# Swapping side chains on a nanobody against a helix-turn-helix protein

A phenylalanine, the second of an adjacent pair at the end of a helix, offered its ring to the starting nanobody. It belonged to the target, a helix-turn-helix domain protein from Bacillales. Every structure and binding outcome here was computed, not measured.

Target sequence: MNYSKLRGLRVSRKISLQEMADAIGLKTAGGYLRIETGENKLDAKHLPVIAKMFDIDLNDLTREIFFEDKVEQCSNKSYHSA

Starting nanobody: QVQLQESGGGLVQAGGSLRLSCAASAASSSLQLMGWYRQAPGKERAAAAAASIGGKLYAADSVKGRFTISRDNAKNTVYLQMNSLKPEDTAVYYCAAVRLSGTITMYWGQGTQVTVSS

Modelled complex:
Amino acid sequence: MNYSKLRGLRVSRKISLQEMADAIGLKTAGGYLRIETGENKLDAKHLPVIAKMFDIDLNDLTREIFFEDKVEQCSNKSYHSA
Amino acid sequence: QVQLQESGGGLVQAGGSLRLSCAASAASSSLQLMGWYRQAPGKERAAAAAASIGGKLYAADSVKGRFTISRDNAKNTVYLQMNSLKPEDTAVYYCAAVRLSGTITMYWGQGTQVTVSS
């Protein structure tokens, strides 16, 4: 699953992590952040709310997250040097 | 829990056509997306095309206009019609499906080889 797309959709719309957490009933921004990073599983019940927050169709959100349309590259993605 | 069975791969000359099929063992009504990924030699697996349960169709730019995806919900099956094939379309094609019921689950087929010779 491509959770990085979820982050891109949120950031481009200037929505904070806490706003997303509030919308789906999580207590903290960190709880939502772990969904975006893939550390926590995304519950399907949250997808309609997330689509509404992003003002996009649920089918399009699902495609954006789960079926990436870019040609695959052999290079590593960017790493955060710790 | 859900099994995906691909068929229709093979060897074809450039400019030719192939049709891939993928049947799901469970009712496709629980599968929000069904579609195809491909993995070319030396590349990461990439999405080629997808069809939502609601009838929305998606195709990657690299295959747009040449590949047509269709989905028969009554047969729990997705099809990929591949026309005007090029050697760069050579890859293992994997059927994939996304279930949106509780935890989100992605299912994969075993893959079918498509080889396009010049």

Numbering runs sequentially along each chain, without an antibody scheme. The ring, target F67, lay among binder L33, Y37, A47, A50, A96 and M106. CDR3 covered target F66 and L47 and reached L42 to A44, while CDR2 faced the polar target residues D57, N59 and D60. Each variant was built on the best binder so far, the working design, and compared with it.

## Y58A, V98D, L100F and I104T

As a result of Y58A, V98D, L100F and I104T, much predicted affinity was lost. No reliable pose emerged. Binder Y58 had hydrogen-bonded to target N59 and D60, L100 had touched target L47, and V98 and I104 had covered target F66. Polar groups beside that ring were one plausible cost.

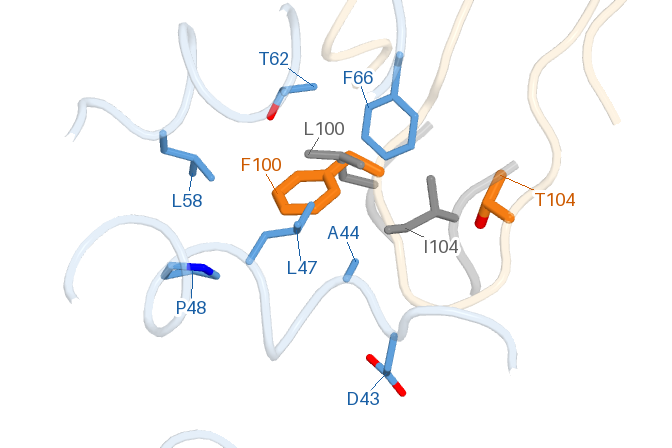
I104T and L100F laid onto the earlier pose near target A44, L47 and F66, with old side chains gray, new ones orange and target residues blue. Only one of the repeated predictions is pictured each time, with dashes for its possible hydrogen bonds; the text goes by what most predictions agree on, which may be fewer bonds.

## A50I, A96W, G102K and T105I

The predicted affinity conferred by A50I, A96W, G102K and T105I trailed that of the working design. Both binder alanines had rested against target F67, so larger side chains may have crowded it, though the new pose was too uncertain to tell.

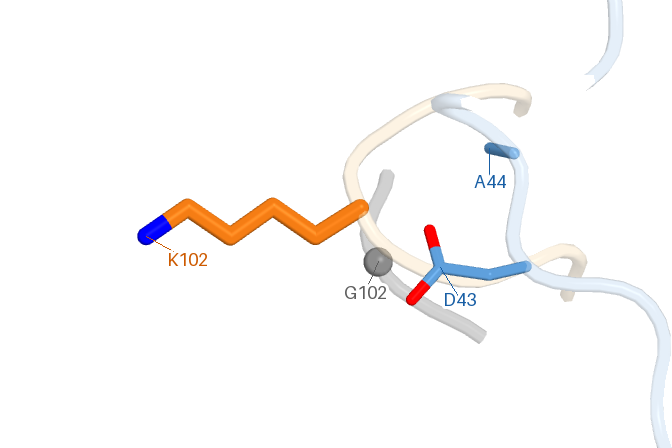
G102K laid onto the earlier pose beside target D43 and A44.

## A96E, S101T, G102R and T105L

With A96E, S101T, G102R and T105L, the binder was predicted to hold the target about as tightly. Binder position 102 lost its backbone hydrogen bond to target A44, and position 96 left target F67. New hydrogen bonds from binder Y37 and G54 to target E68 and N59 may have compensated. The swaps were not kept.

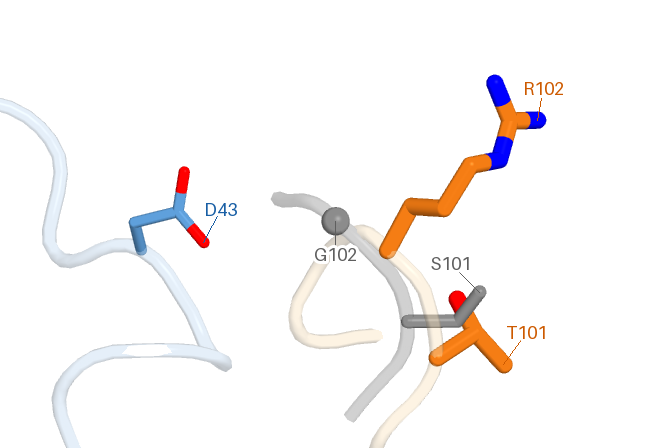
G102R and S101T beside target D43.

## V98A and G102Y

Of the working design and the V98A, G102Y variant, the better predicted binder was the working design. Binder V98 had leaned on target F66, and alanine would offer that ring less surface. Without a dependable pose, neither swap could be singled out.

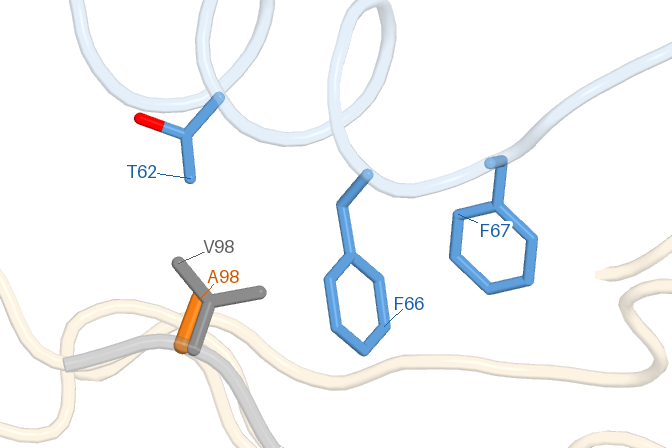
V98A near target T62, F66 and F67.

## K56H and Y58L

For the K56H, Y58L variant, the modelled interface bound worse. Its geometry was uncertain, but these CDR2 swaps removed the lysine that had formed salt bridges with target D57 and D60 and the tyrosine that had hydrogen-bonded to target N59 and D60.

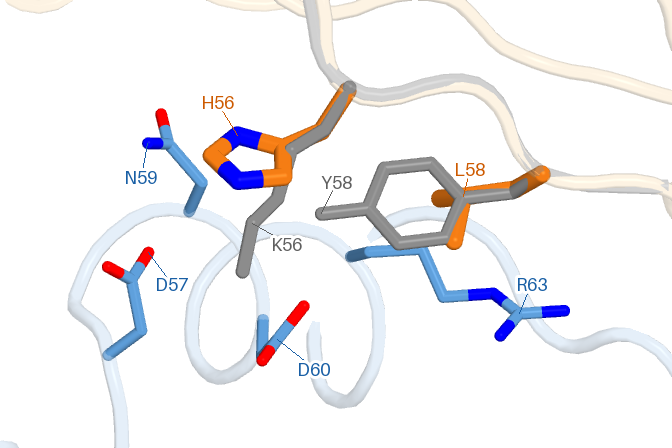
Y58L and K56H laid onto the earlier pose near target D57, N59, D60 and R63.

## L33I and V98L

As a result of L33I and V98L, predicted affinity was gained. In CDR3, the longer L98 kept target F66 and also reached M1, T62 and I65. In CDR1, I33 traded target F67 for F66. The pose shifted, bringing binder Y37 and A50 against target F66 and binder Y58 against target F67. Fuller burial of F66 probably helped, and both swaps entered the working design.

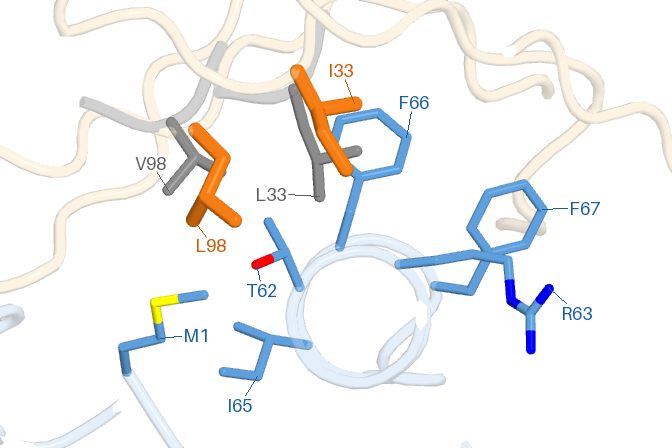
L33I and V98L among target M1, T62, I65, F66 and F67.

## Q32Y, K56R, A96Y and L98D

The predicted affinity conferred by Q32Y, K56R, A96Y and L98D fell far below that of the working design. The variant could not be placed reliably. Binder A96 and L98 had both touched target F66, where added bulk and a buried charge were likely liabilities.

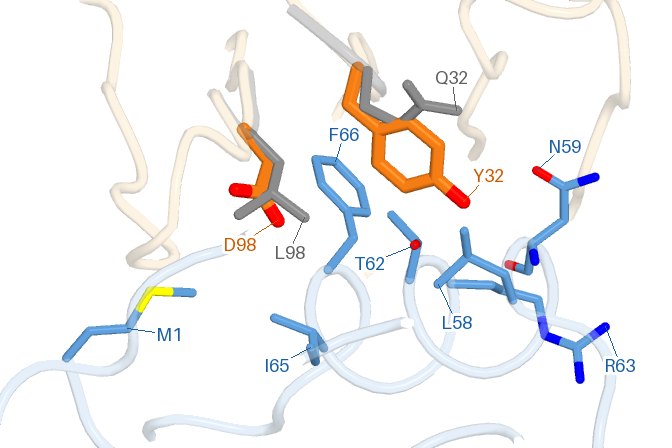
L98D and Q32Y laid onto the earlier pose near target N59, T62, I65 and F66.

## Q32G, K56H, A96F and I104M

With Q32G, K56H, A96F and I104M, the binder was predicted to bind far less tightly. No trustworthy pose showed why. The swaps may have disturbed several contacts together: binder Q32 on target T62, K56 on target D57, A96 on target F66, and I104 on target L42, A44 and L47.

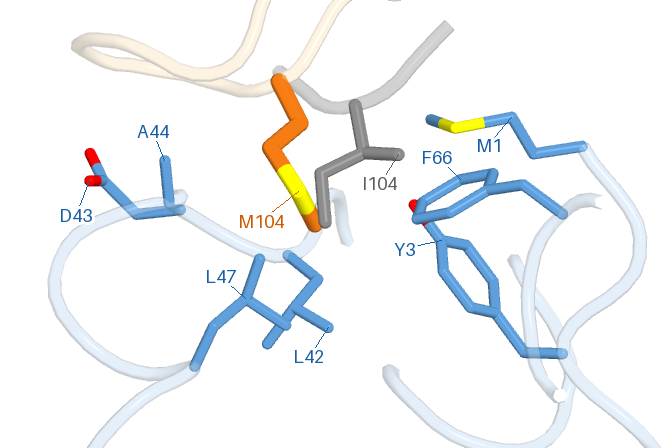
I104M among target L42, A44, L47 and F66.

## I33R

Between the working design and the I33R variant, the predictions favored the working design. Binder I33 had nestled against target T62, R63 and F66. Although the new pose was unresolved, a positive charge would probably sit poorly between an aromatic ring and another arginine.

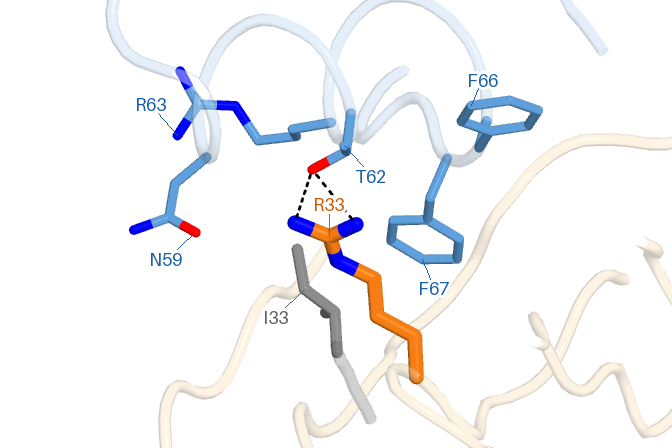
I33R near target T62, R63 and F66.

## K56S, L98I, T103W and M106F

For the K56S, L98I, T103W, M106F variant, the computed interface bound worse. Binder S56 lost the salt bridge to target D57, and I98 retained only target F66. Binder W103 spread over target K41 to D43, while F106 kept the methionine's partners. In the shifted pose, binder L100 and I104 met target F66 as Y37, A50 and A96 left it, apparently a poor exchange.

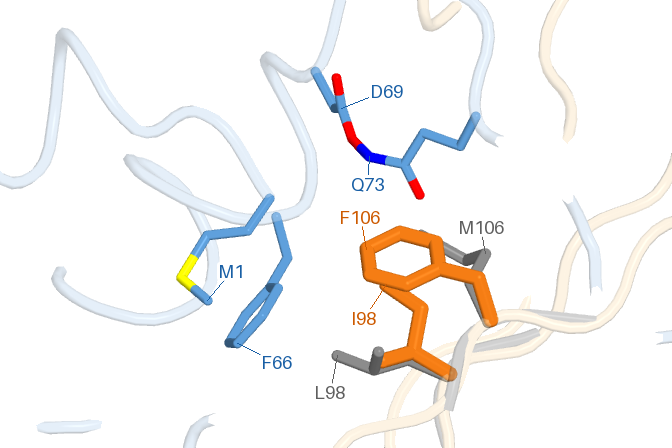
L98I and M106F near target M1 and F66, with the old binder laid onto the new pose.

## G35H

As a result of G35H, predicted affinity was lost. Binder G35 had only grazed target F66, whereas histidine pressed against F67. The pose moved, and binder I33, Y37 and A50 came off target F66. The new contact seems to have cost more than it supplied.

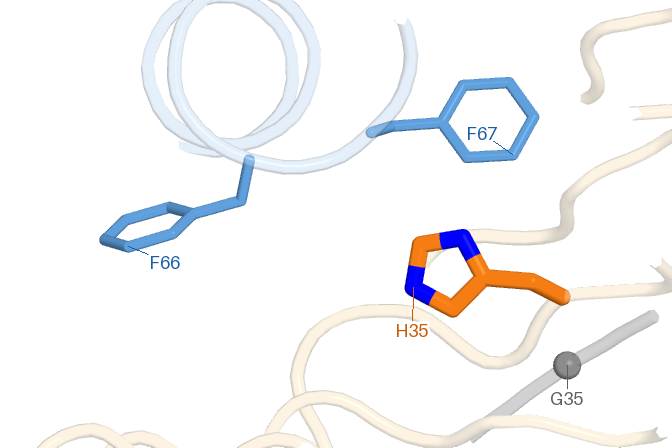
G35H beside target F66 and F67.

## I33S, G35E, Y58F and L100P

The expected affinity conferred by I33S, G35E, Y58F and L100P lagged far behind the working design's. No pose was convincing. Serine and glutamate would bring polarity beside target F66, and proline might bend CDR3 where binder L100 had covered target A44, L47 and T62.

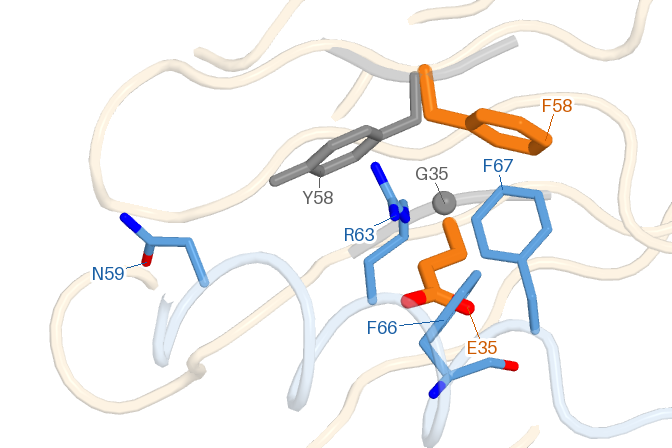
Y58F and G35E laid onto the earlier pose near target R63, F66 and F67.

## Y58L, L100G, G102S and T105I

With Y58L, L100G, G102S and T105I, the modelled binder held the target much less tightly. Its placement was doubtful, but lost surface was a plausible cause. Binder Y58 had lain against target R63 and F67, and glycine could not replace binder L100 against target L47.

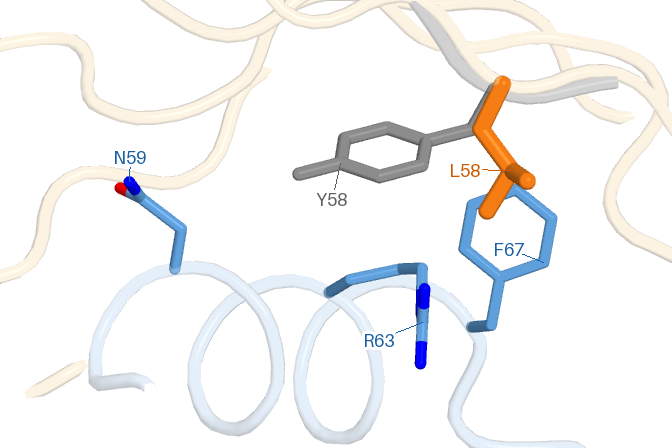
Y58L laid onto the earlier pose near target N59, R63 and F67.

## Q32N and Y58E

Of the working design and the Q32N, Y58E variant, the stronger predicted binder was the working design. Asparagine shortened the side chain that had reached target T62. Glutamate could in principle pair with target R63, but no firm pose supported that, and it lacked the ring that had met target F67.

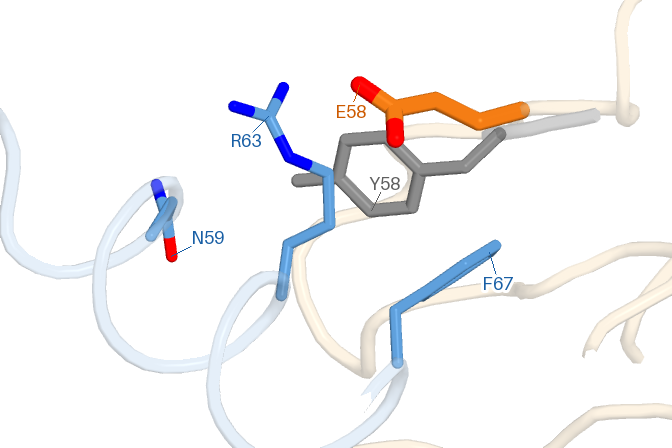
Y58E laid onto the earlier pose near target N59, R63 and F67.

## G35V

For the G35V variant, the interface was predicted to bind worse, with no clear pose. Taken with G35H, this suggested that binder position 35, at the edge of target F66, had little room for a side chain.

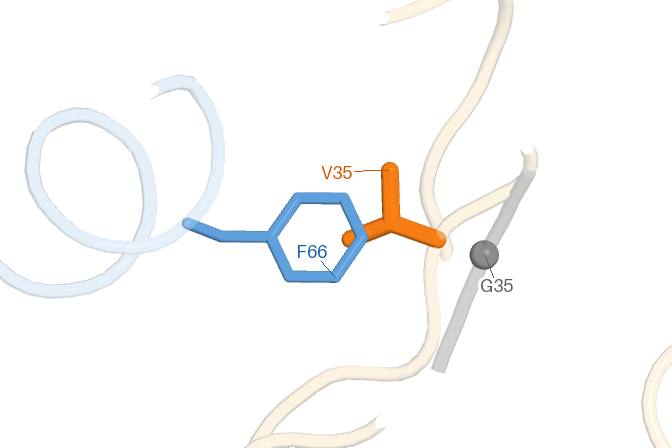
G35V laid onto the earlier pose beside target F66.

## A96V

As a result of A96V, computed affinity dropped. Valine still touched target F66, but the pose shifted and binder L98 lost target I65. Binder Y58 regained a hydrogen bond to the backbone of target N59, which apparently did not offset the disturbed packing.

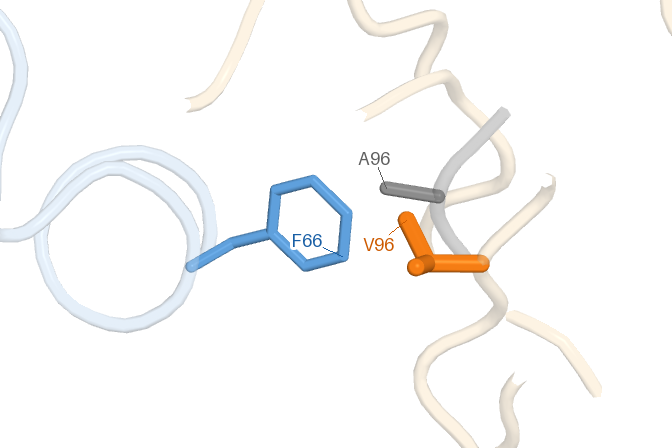
A96V beside target F66.

## I33L, Y58K, G102H and I104T

The predicted affinity conferred by I33L, Y58K, G102H and I104T trailed the working design's by a wide margin. The pose was indeterminate. Binder G102 and I104 had paired backbone to backbone with target A44 and L42. Threonine may have weakened the nonpolar packing there, while lysine at binder position 58 may have repelled target R63.

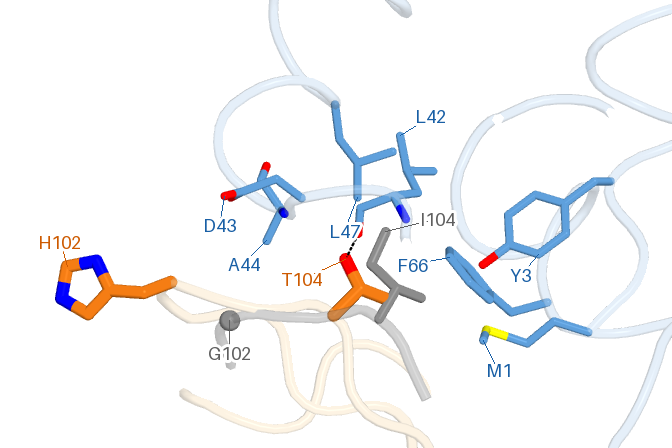
I104T and G102H near target L42, D43, A44 and L47.

## Q32Y

With Q32Y, the binder was predicted to bind more tightly. In CDR1, glutamine had touched only target T62, whereas tyrosine lay across target L58, N59 and T62 and hydrogen-bonded to N59. This broader contact seemed to be the benefit, even as binder I33 and Y37 slid from target F66 to F67. The swap joined the working design. Its earlier appearance alongside K56R, A96Y and L98D showed how companions can mask a useful change.

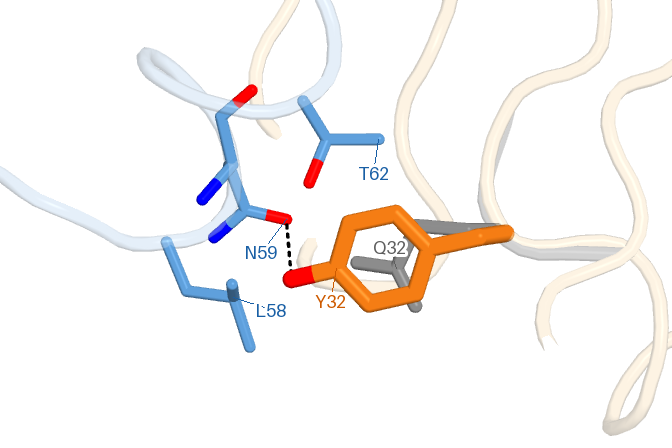
Q32Y near target L58, N59 and T62, with the old binder laid onto the new pose.

## G54T, L57T, R99S and I104V

Of the working design and the G54T, L57T, R99S, I104V variant, the better predicted binder was the variant. In CDR2, T54 hydrogen-bonded to target N59, which glycine had merely brushed. In CDR3, the smaller V104 left target F66 but recovered contact with target L47 and the backbone bond to L42. Binder I33 and Y37 returned to target F66. Binder positions 57 and 99 made no lasting contact before or after. No single swap could be credited, and all were kept.

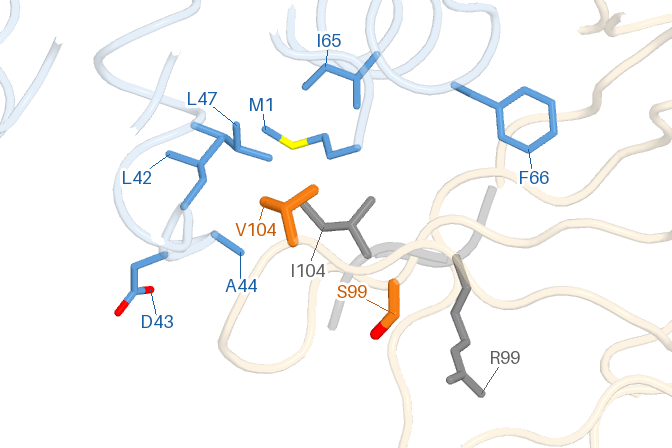
I104V and R99S with target L42, A44, L47 and F66.

## The resulting design

The best design overall carried Q32Y, L33I, G54T, L57T, V98L, R99S and I104V. It was predicted to bind far better than the starting nanobody, with moderate confidence in its modelled interface.

Final sequence: QVQLQESGGGLVQAGGSLRLSCAASAASSSLYIMGWYRQAPGKERAAAAAASITGKTYAADSVKGRFTISRDNAKNTVYLQMNSLKPEDTAVYYCAALSLSGTVTMYWGQGTQVTVSS

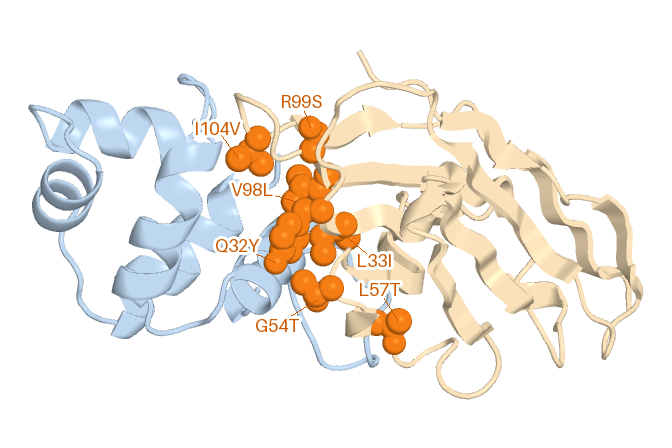
The whole final complex, with the target pale blue, the binder pale orange and side chains that differ from the start as orange spheres.

## What this target wants from a binder

The predictions favored a close, nonpolar fit around target F66 and F67. Binder I33, Y37, A50, A96 and M106 surrounded F66, with binder L98 next door on target T62 and I65. The ring of binder Y58 lay on target R63 and F67.

On one flank, they favored neutral hydrogen-bonding side chains around target N59, supplied by binder Y32, S52 and T54. On the other, binder G102 and V104 paired with the backbone of target A44 and L42, while the aliphatic L100 and V104 covered target L47.

The clearest things to avoid, each tested alone, were arginine at binder position 33, histidine or valine at 35, and valine at 96. Every variant that replaced binder K56, Y58 or L100, or put aspartate at 98, was also predicted to bind worse, although those swaps always came with others and their separate costs remained unknown.